User: Which surface of the target does this minibinder cover? The target is listed as an MHC class I antigen from Prevotellaceae, possibly just one domain of it.

Target: MNTTENRTSIARYIWRIFQHSVIPLSWGICFASVRTLSNGTEFHVQGFKMTGYVRVEYDEGSDTFTVTLTPDENQGNRKIIENVYLDNLISVIDGNVEYCENYETRVRQWLRKQAV

Starting binder: SKLVREAEKEFLEELPKLAKVDPRIGRAYKKVVESLGDNAKVFESPEEYAEFLKVNTKALREALAAQ

A model of the two together, with the target as the first chain:
Amino acid sequence: MNTTENRTSIARYIWRIFQHSVIPLSWGICFASVRTLSNGTEFHVQGFKMTGYVRVEYDEGSDTFTVTLTPDENQGNRKIIENVYLDNLISVIDGNVEYCENYETRVRQWLRKQAV
Amino acid sequence: SKLVREAEKEFLEELPKLAKVDPRIGRAYKKVVESLGDNAKVFESPEEYAEFLKVNTKALREALAAQ
């Protein structure tokens, strides 16, 4: 197995996880921004809590993911969340990018502004 | 590509129905519609993109059925 094939497999594995949930679709992913990294993937999001880059990297030594959140310039500080497990990967990203207190109300208000 | 257009059509037909029931789904719908023009360029092939749409359409249908 070469390094390129292995990198592609890890990124595809992460995206298969995202594909089985509606939650990542709400993050405002710019699919043109999706990148394959040596051990993960990176993509731009536009959520209620953050507009910027999400990087998801697999740490083989700990069998966990590291999520790096990099807001666009002047939108906040980079945040690194280590020791993220497969079964809470989506919720960790969602909590930092999109989900907020009174979310249902926030979404309904946002939808009204989008016009029908 | 014809495969991609068919998958997008199916996806777009289901989401508006679901969006009226669940605000999360409504948020997802609008975000995907905003990005559709660029999605095929990101995936390694039209087949990968079509599969992404089918899997996410299935997930949305299952979320609605669980209500």

Model: The binder's second helix lies across target L25, S26 and F31 and reaches a patch of acidic D94 and E98 and nonpolar F48, V107 and W110. Its third helix covers target R12, Q19 and V22. All structures here are computer models, and the binding outcomes are predicted from them, not measured.

User: What does F11→I/R27→F do?

Model: The mutant is expected to be a weaker binder. Binder F11 rests on target L25, and binder R27 forms a salt bridge with target E98, which phenylalanine cannot do. The mutant has no reliable placement, so its contacts are unknown.

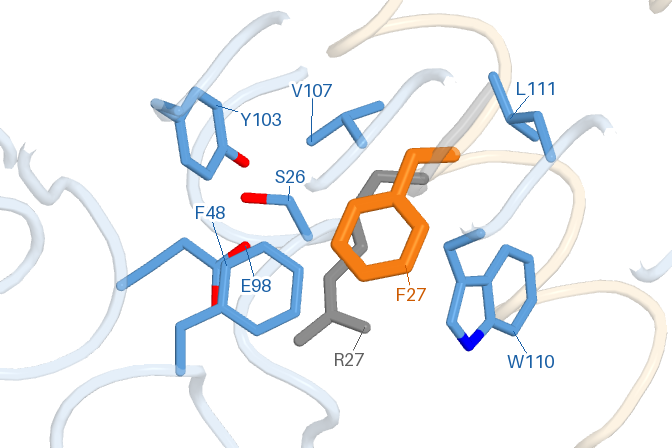
R27→F near target E98 and W110, with the old side chain gray, the new one orange and target residues blue. Throughout, dashed lines are the polar contacts of just the one model drawn; only those that persist from model to model count as bonds in the text.

User: And R24→V/R27→L/N56→L?

Model: The modelled interaction gets weaker. The binder gives up the arginines that pair with target D94 and E98. Lost charge pairing is a plausible cause, but the mutant's position is too uncertain to tell.

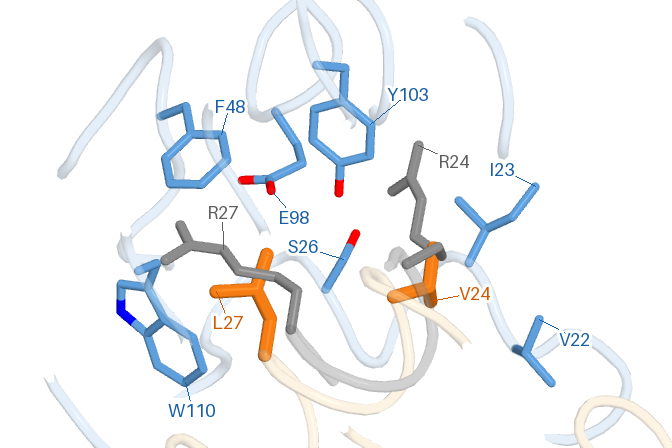
R27→L and R24→V near target S26, E98 and Y103.

User: What about D22→S/G26→A/N39→M/N56→Q?

Model: This is expected to be a much stronger binder, and it becomes the working design. In the third helix, Q56 keeps asparagine's contact with target L25 and adds hydrogen bonds to the backbone of target F18, Q19 and S21, probably through its longer reach. Binder M39 offers target F31 a greasier partner, while S22 and A26 contribute little direct contact. No substitution can be credited alone.

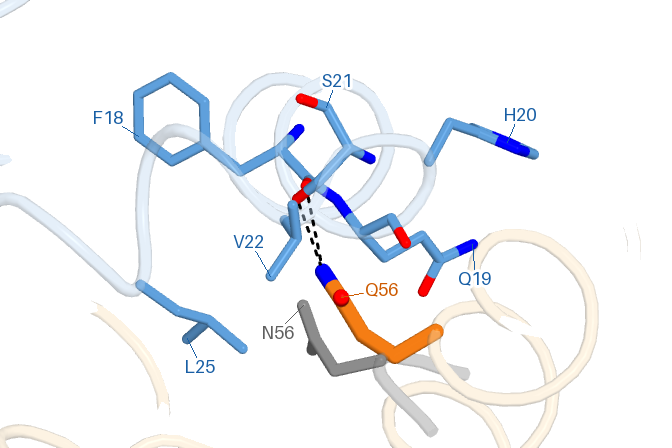
N56→Q beside target F18, Q19 and S21.

User: How does P23→I/V32→Y/F52→S fare?

Model: It is predicted to be strongly deleterious. Binder I23 and Y32 add contacts with target R108 and F31, respectively. However, binder S52 trades a ring lying against target Q19 and L25 for a hydrogen bond to Q19, and binder Q56 loses its bond to target F18. Those losses may outweigh the gains.

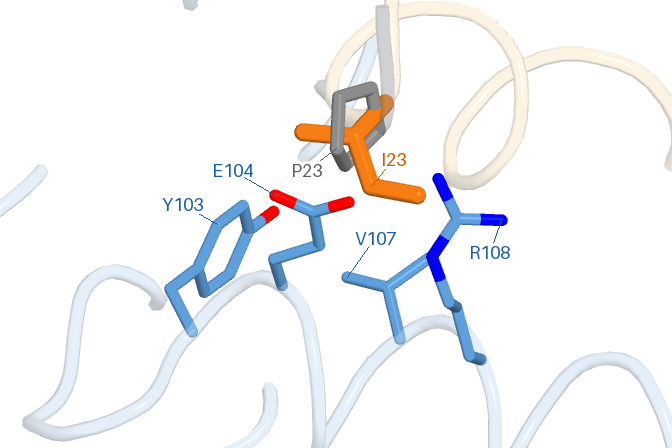
P23→I beside target E104, V107 and R108.

User: And A26→V/S35→I?

Model: The modelled interaction gets much weaker. Binder V26 settles against target V107 and L111, and I35 stays on target F31, but binder K31 loses target W110 and the Q46 backbone. The branched side chains may disturb how the second helix sits.

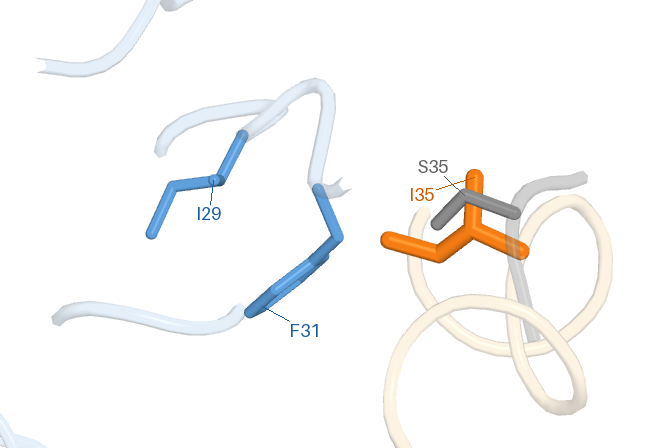
S35→I beside target I29 and F31.

User: What happens with R24→N/A28→E/E34→R/S35→R?

Model: A much weaker binder is expected, with no dependable pose. Asparagine cannot reproduce the salt bridge from binder R24 to target D94, and glutamate puts a charge where binder A28 meets target L25 and S26. Either could contribute.

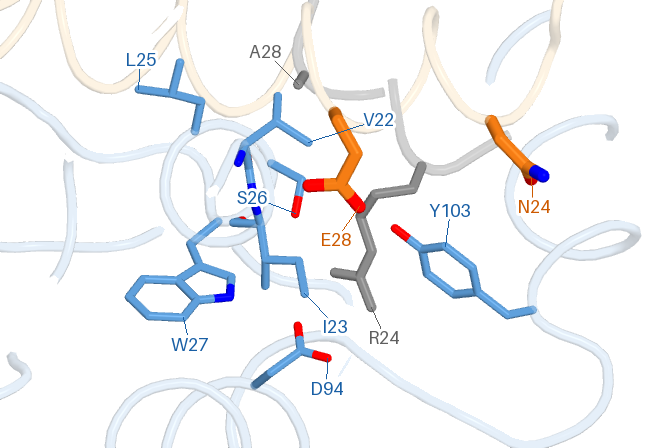
R24→N and A28→E laid onto the working design's pose, near target L25, S26 and D94.

User: What about R27→I/V55→Q?

Model: It is predicted to be neutral, so the working design stays. Binder I27 keeps target F48, V107 and W110 but loses the E98 salt bridge, which binder K31 takes over, perhaps compensating. Binder Q55 adds a hydrogen bond to target H20.

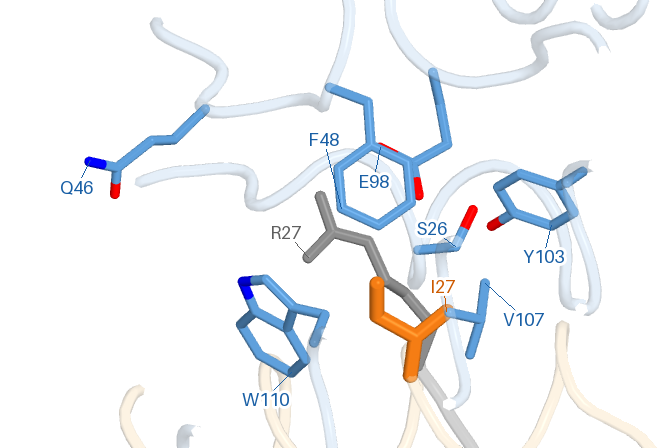
R27→I among target F48, E98, V107 and W110.

User: And A28→M/D38→N/E44→Y/Q56→V?

Model: This set is predicted to be highly deleterious. Binder V56 only grazes target V22, and its side chain cannot make glutamine's hydrogen bonds, a likely cost. Meanwhile binder M28 keeps alanine's partners, N38 loosens from target F31, and position 44 moves from target T8 to R12.

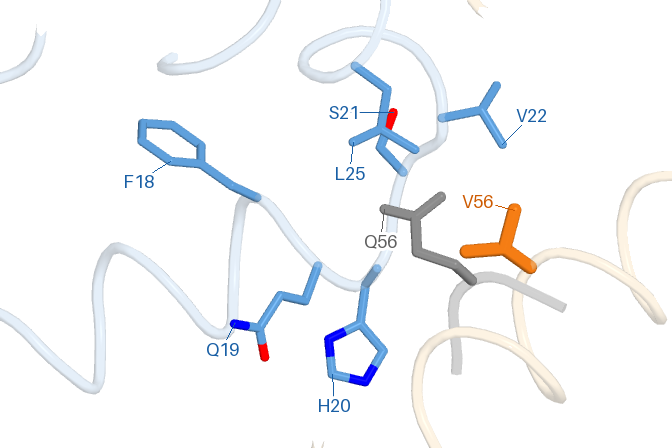
Q56→V near target F18, Q19, S21 and V22.

User: How about R24→E/D38→N/M39→I/E48→V?

Model: The modelled interaction becomes far weaker, and the mutant cannot be placed with confidence. Binder E24 would face target D94 with a like charge, and V48 cannot keep glutamate's salt bridge to target R12, so electrostatics may be responsible.

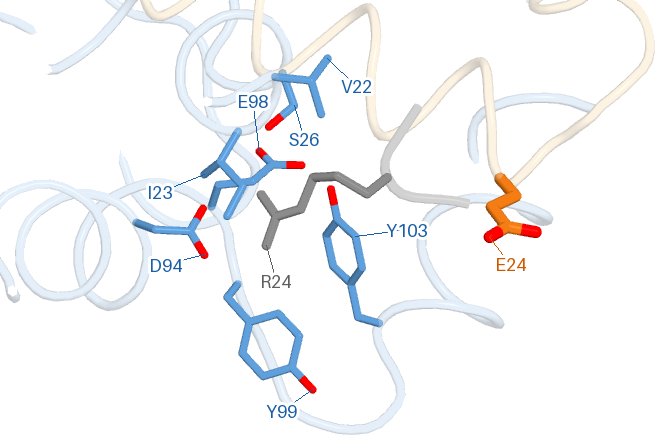
R24→E laid onto the working design's pose, near target D94 and E98.

User: What does R27→F/E48→Q/E51→R do?

Model: It is expected to give a much weaker binder. Binder F27 still lies against target F48, V107 and W110, but loses the E98 salt bridge and the bond to the Q46 backbone. Binder Q48 hardly reaches target R12. Giving up charge pairing at both sites may be the problem.

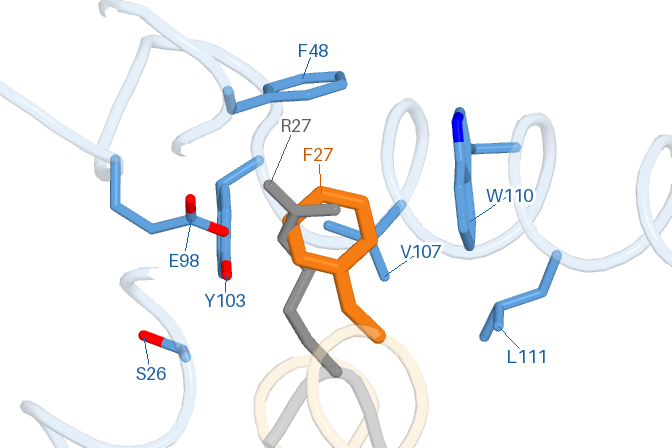
R27→F among target F48, E98 and W110.

User: And M39→N/Q56→N?

Model: Restoring these starting residues is predicted to be strongly deleterious. The binder shifts, and neither asparagine holds a steady contact, whereas M39 covers target F31 and Q56 bonds to the backbone around target Q19. This supports the pair's importance without separating their contributions.

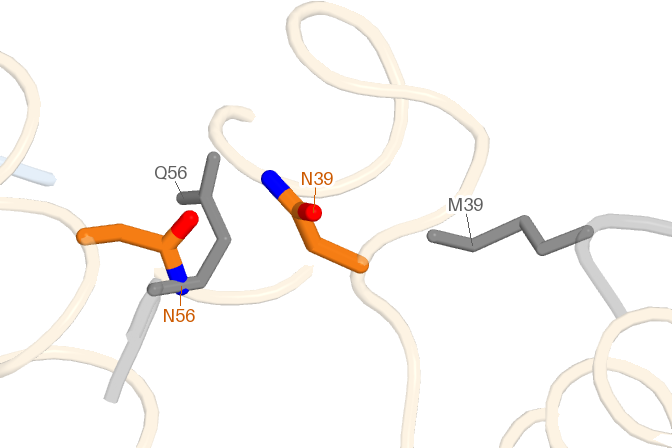
Q56→N and M39→N, with the earlier binder laid onto the mutant's pose.

User: What about K31→Q/V55→N?

Model: The modelled interaction gets stronger, and both substitutions enter the working design. Binder Q31 stays against target W110 and bonds to the backbone of target S26 instead of Q46. Binder N55 keeps valine's neighbours, target Q19 and H20, whose polarity may suit an amide.

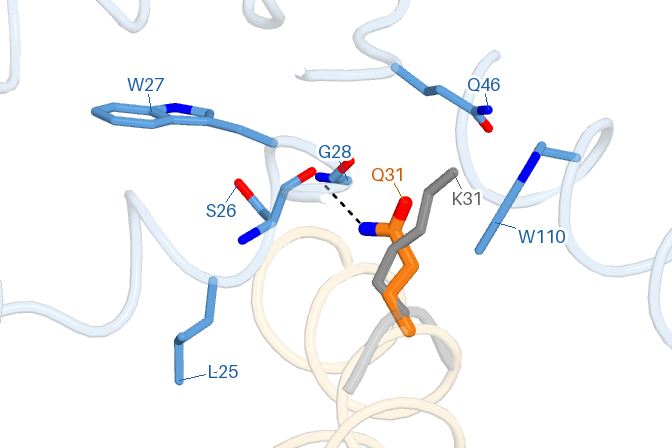
K31→Q near target S26, Q46 and W110.

User: How does D38→Y/M39→I/V42→L/N55→L fare?

Model: It is expected to be a far weaker binder. Binder Y38 adds target A32 and I39 keeps target F31, but L42 loses target W15 and V34, and L55 loses target Q19. The reshaped side chains may fit less well around target F31.

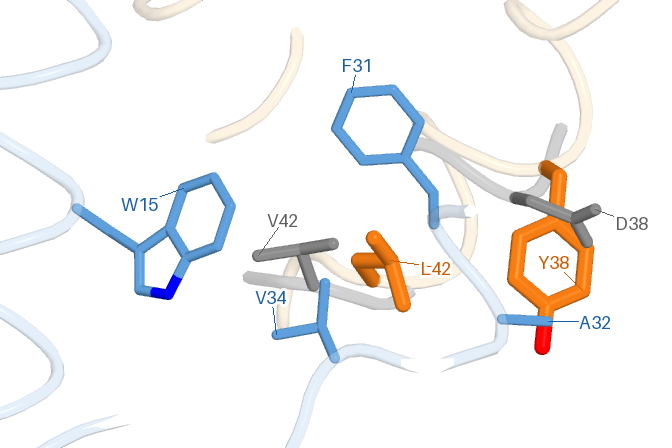
V42→L and D38→Y near target W15, F31, A32 and V34.

User: And A28→R/T57→I/L60→M?

Model: These are predicted to be beneficial and join the working design. Where alanine touches target L25 and S26, binder R28 extends from S26 to G28 and W110 and donates a hydrogen bond to the target's Q46 backbone. Binder M60 gains target V22, while I57 has no lasting contact. Extra reach at 28 and 60 plausibly helps.

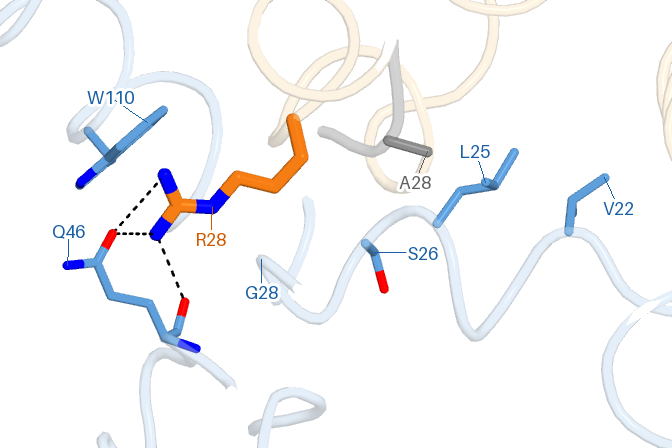
A28→R near target S26, G28, Q46 and W110.

User: What happens with R24→N/R28→E/F43→M?

Model: The modelled interaction gets much weaker, with no trustworthy pose. The binder loses the arginines that engage target D94 and the Q46 backbone. That probably matters more than replacing binder F43, which only brushes target W15.

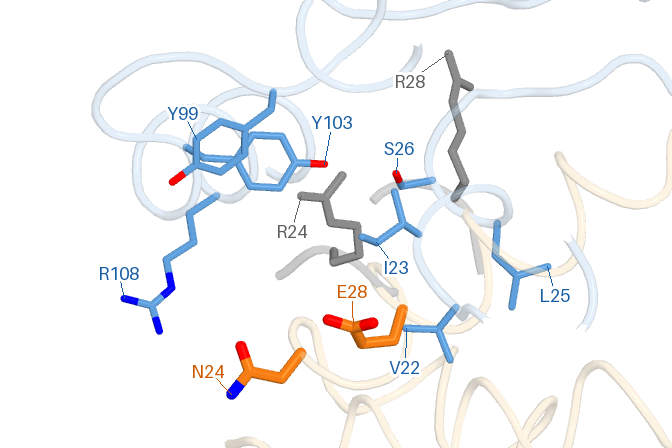
R24→N and R28→E laid onto the working design's pose, near target I23, S26 and Y103.

User: How about R28→Y/N55→L?

Model: A weaker binder is expected. Binder Y28 lies against target V22, L25 and S26, giving up arginine's hold on W110 and the Q46 backbone. Binder L55 keeps target Q19 and H20, so the contacts point more toward position 28, without isolating it.

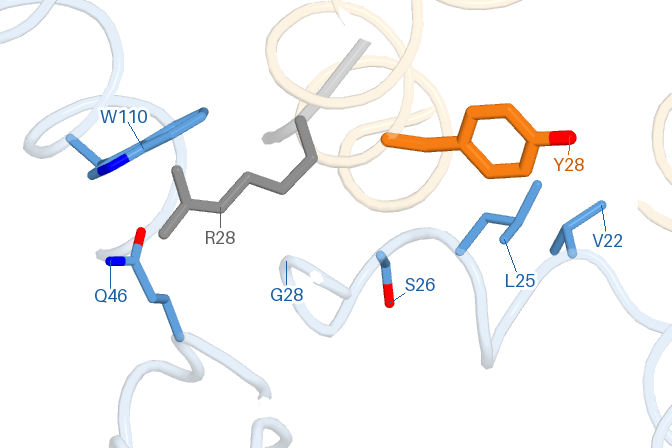
R28→Y near target V22, L25, Q46 and W110.

User: And L18→K/R24→L/D38→N?

Model: The combination is predicted to be strongly deleterious. Binder L24 meets target Y103, E104 and V107 but loses the D94 salt bridge and S26 hydrogen bond, which nonpolar contact apparently does not replace. Binder K18 also lets go of target V22, while N38 keeps its partners.

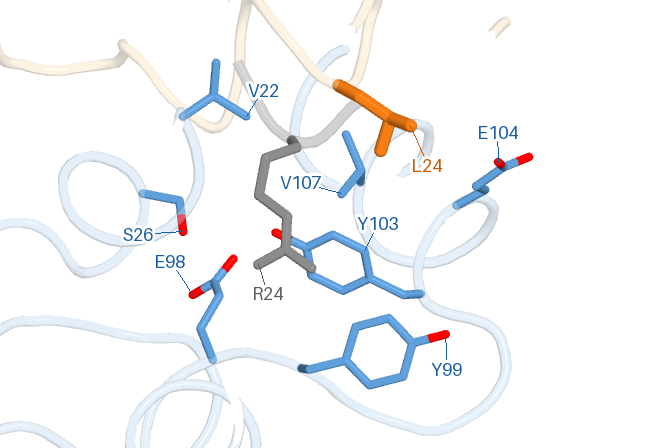
R24→L near target S26, Y103, E104 and V107.

User: What does Q31→S/V42→F do?

Model: The modelled interaction gets weaker. In the current working design, Q31 touches target G28 and bonds to the I29 backbone; serine, probably too short, does neither. Binder F42 keeps target W15 and V34 but loses F31 despite its greater size.

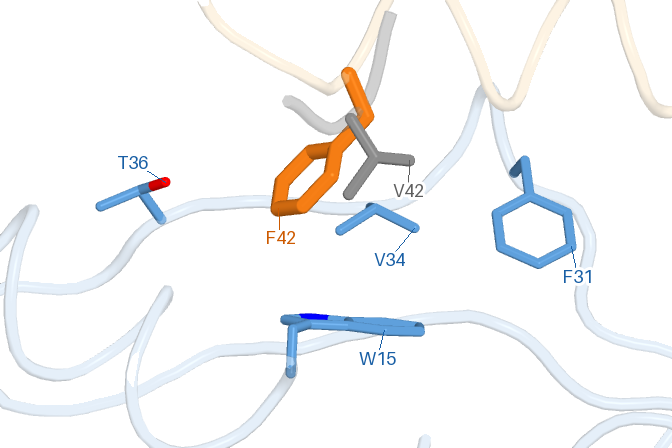
V42→F near target W15, F31 and V34.

User: Which design comes out best overall?

Model: The working design carrying D22→S/G26→A/A28→R/K31→Q/N39→M/V55→N/N56→Q/T57→I/L60→M, which is expected to be a much stronger binder than the start and has a confidently modelled interface.

Its sequence: SKLVREAEKEFLEELPKLAKVSPRIARRYKQVVESLGDMAKVFESPEEYAEFLKNQIKAMREALAAQ

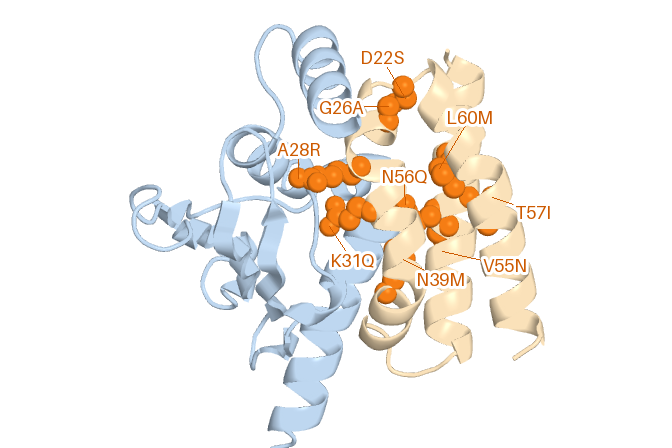
The whole final complex, with the target pale blue, the binder pale orange and side chains that differ from the start as orange spheres.

User: What does this target want from a binder?

Model: On the binder's second helix, the predictions favor arginine at 24 for target D94 and S26, arginine at 28 for target W110 and the Q46 backbone, and glutamine at 31 for the nearby loop backbone. Binder R27 pairs with target E98, though isoleucine is tolerated in a mutant where a lysine takes over that role. Around target F31, they favor methionine at binder position 39 and a compact valine at 42.

On the third helix, they favor glutamate at 48 for target R12 and R16, a small amide at 55, glutamine at 56 for the backbone around target Q19, and methionine at 60 against target V22.

They disfavor replacing binder R24, shortening Q56, placing acids at 24 or 28, and adding bulk at 35 or 42. Because the substitutions come in groups, each single-position preference remains an inference.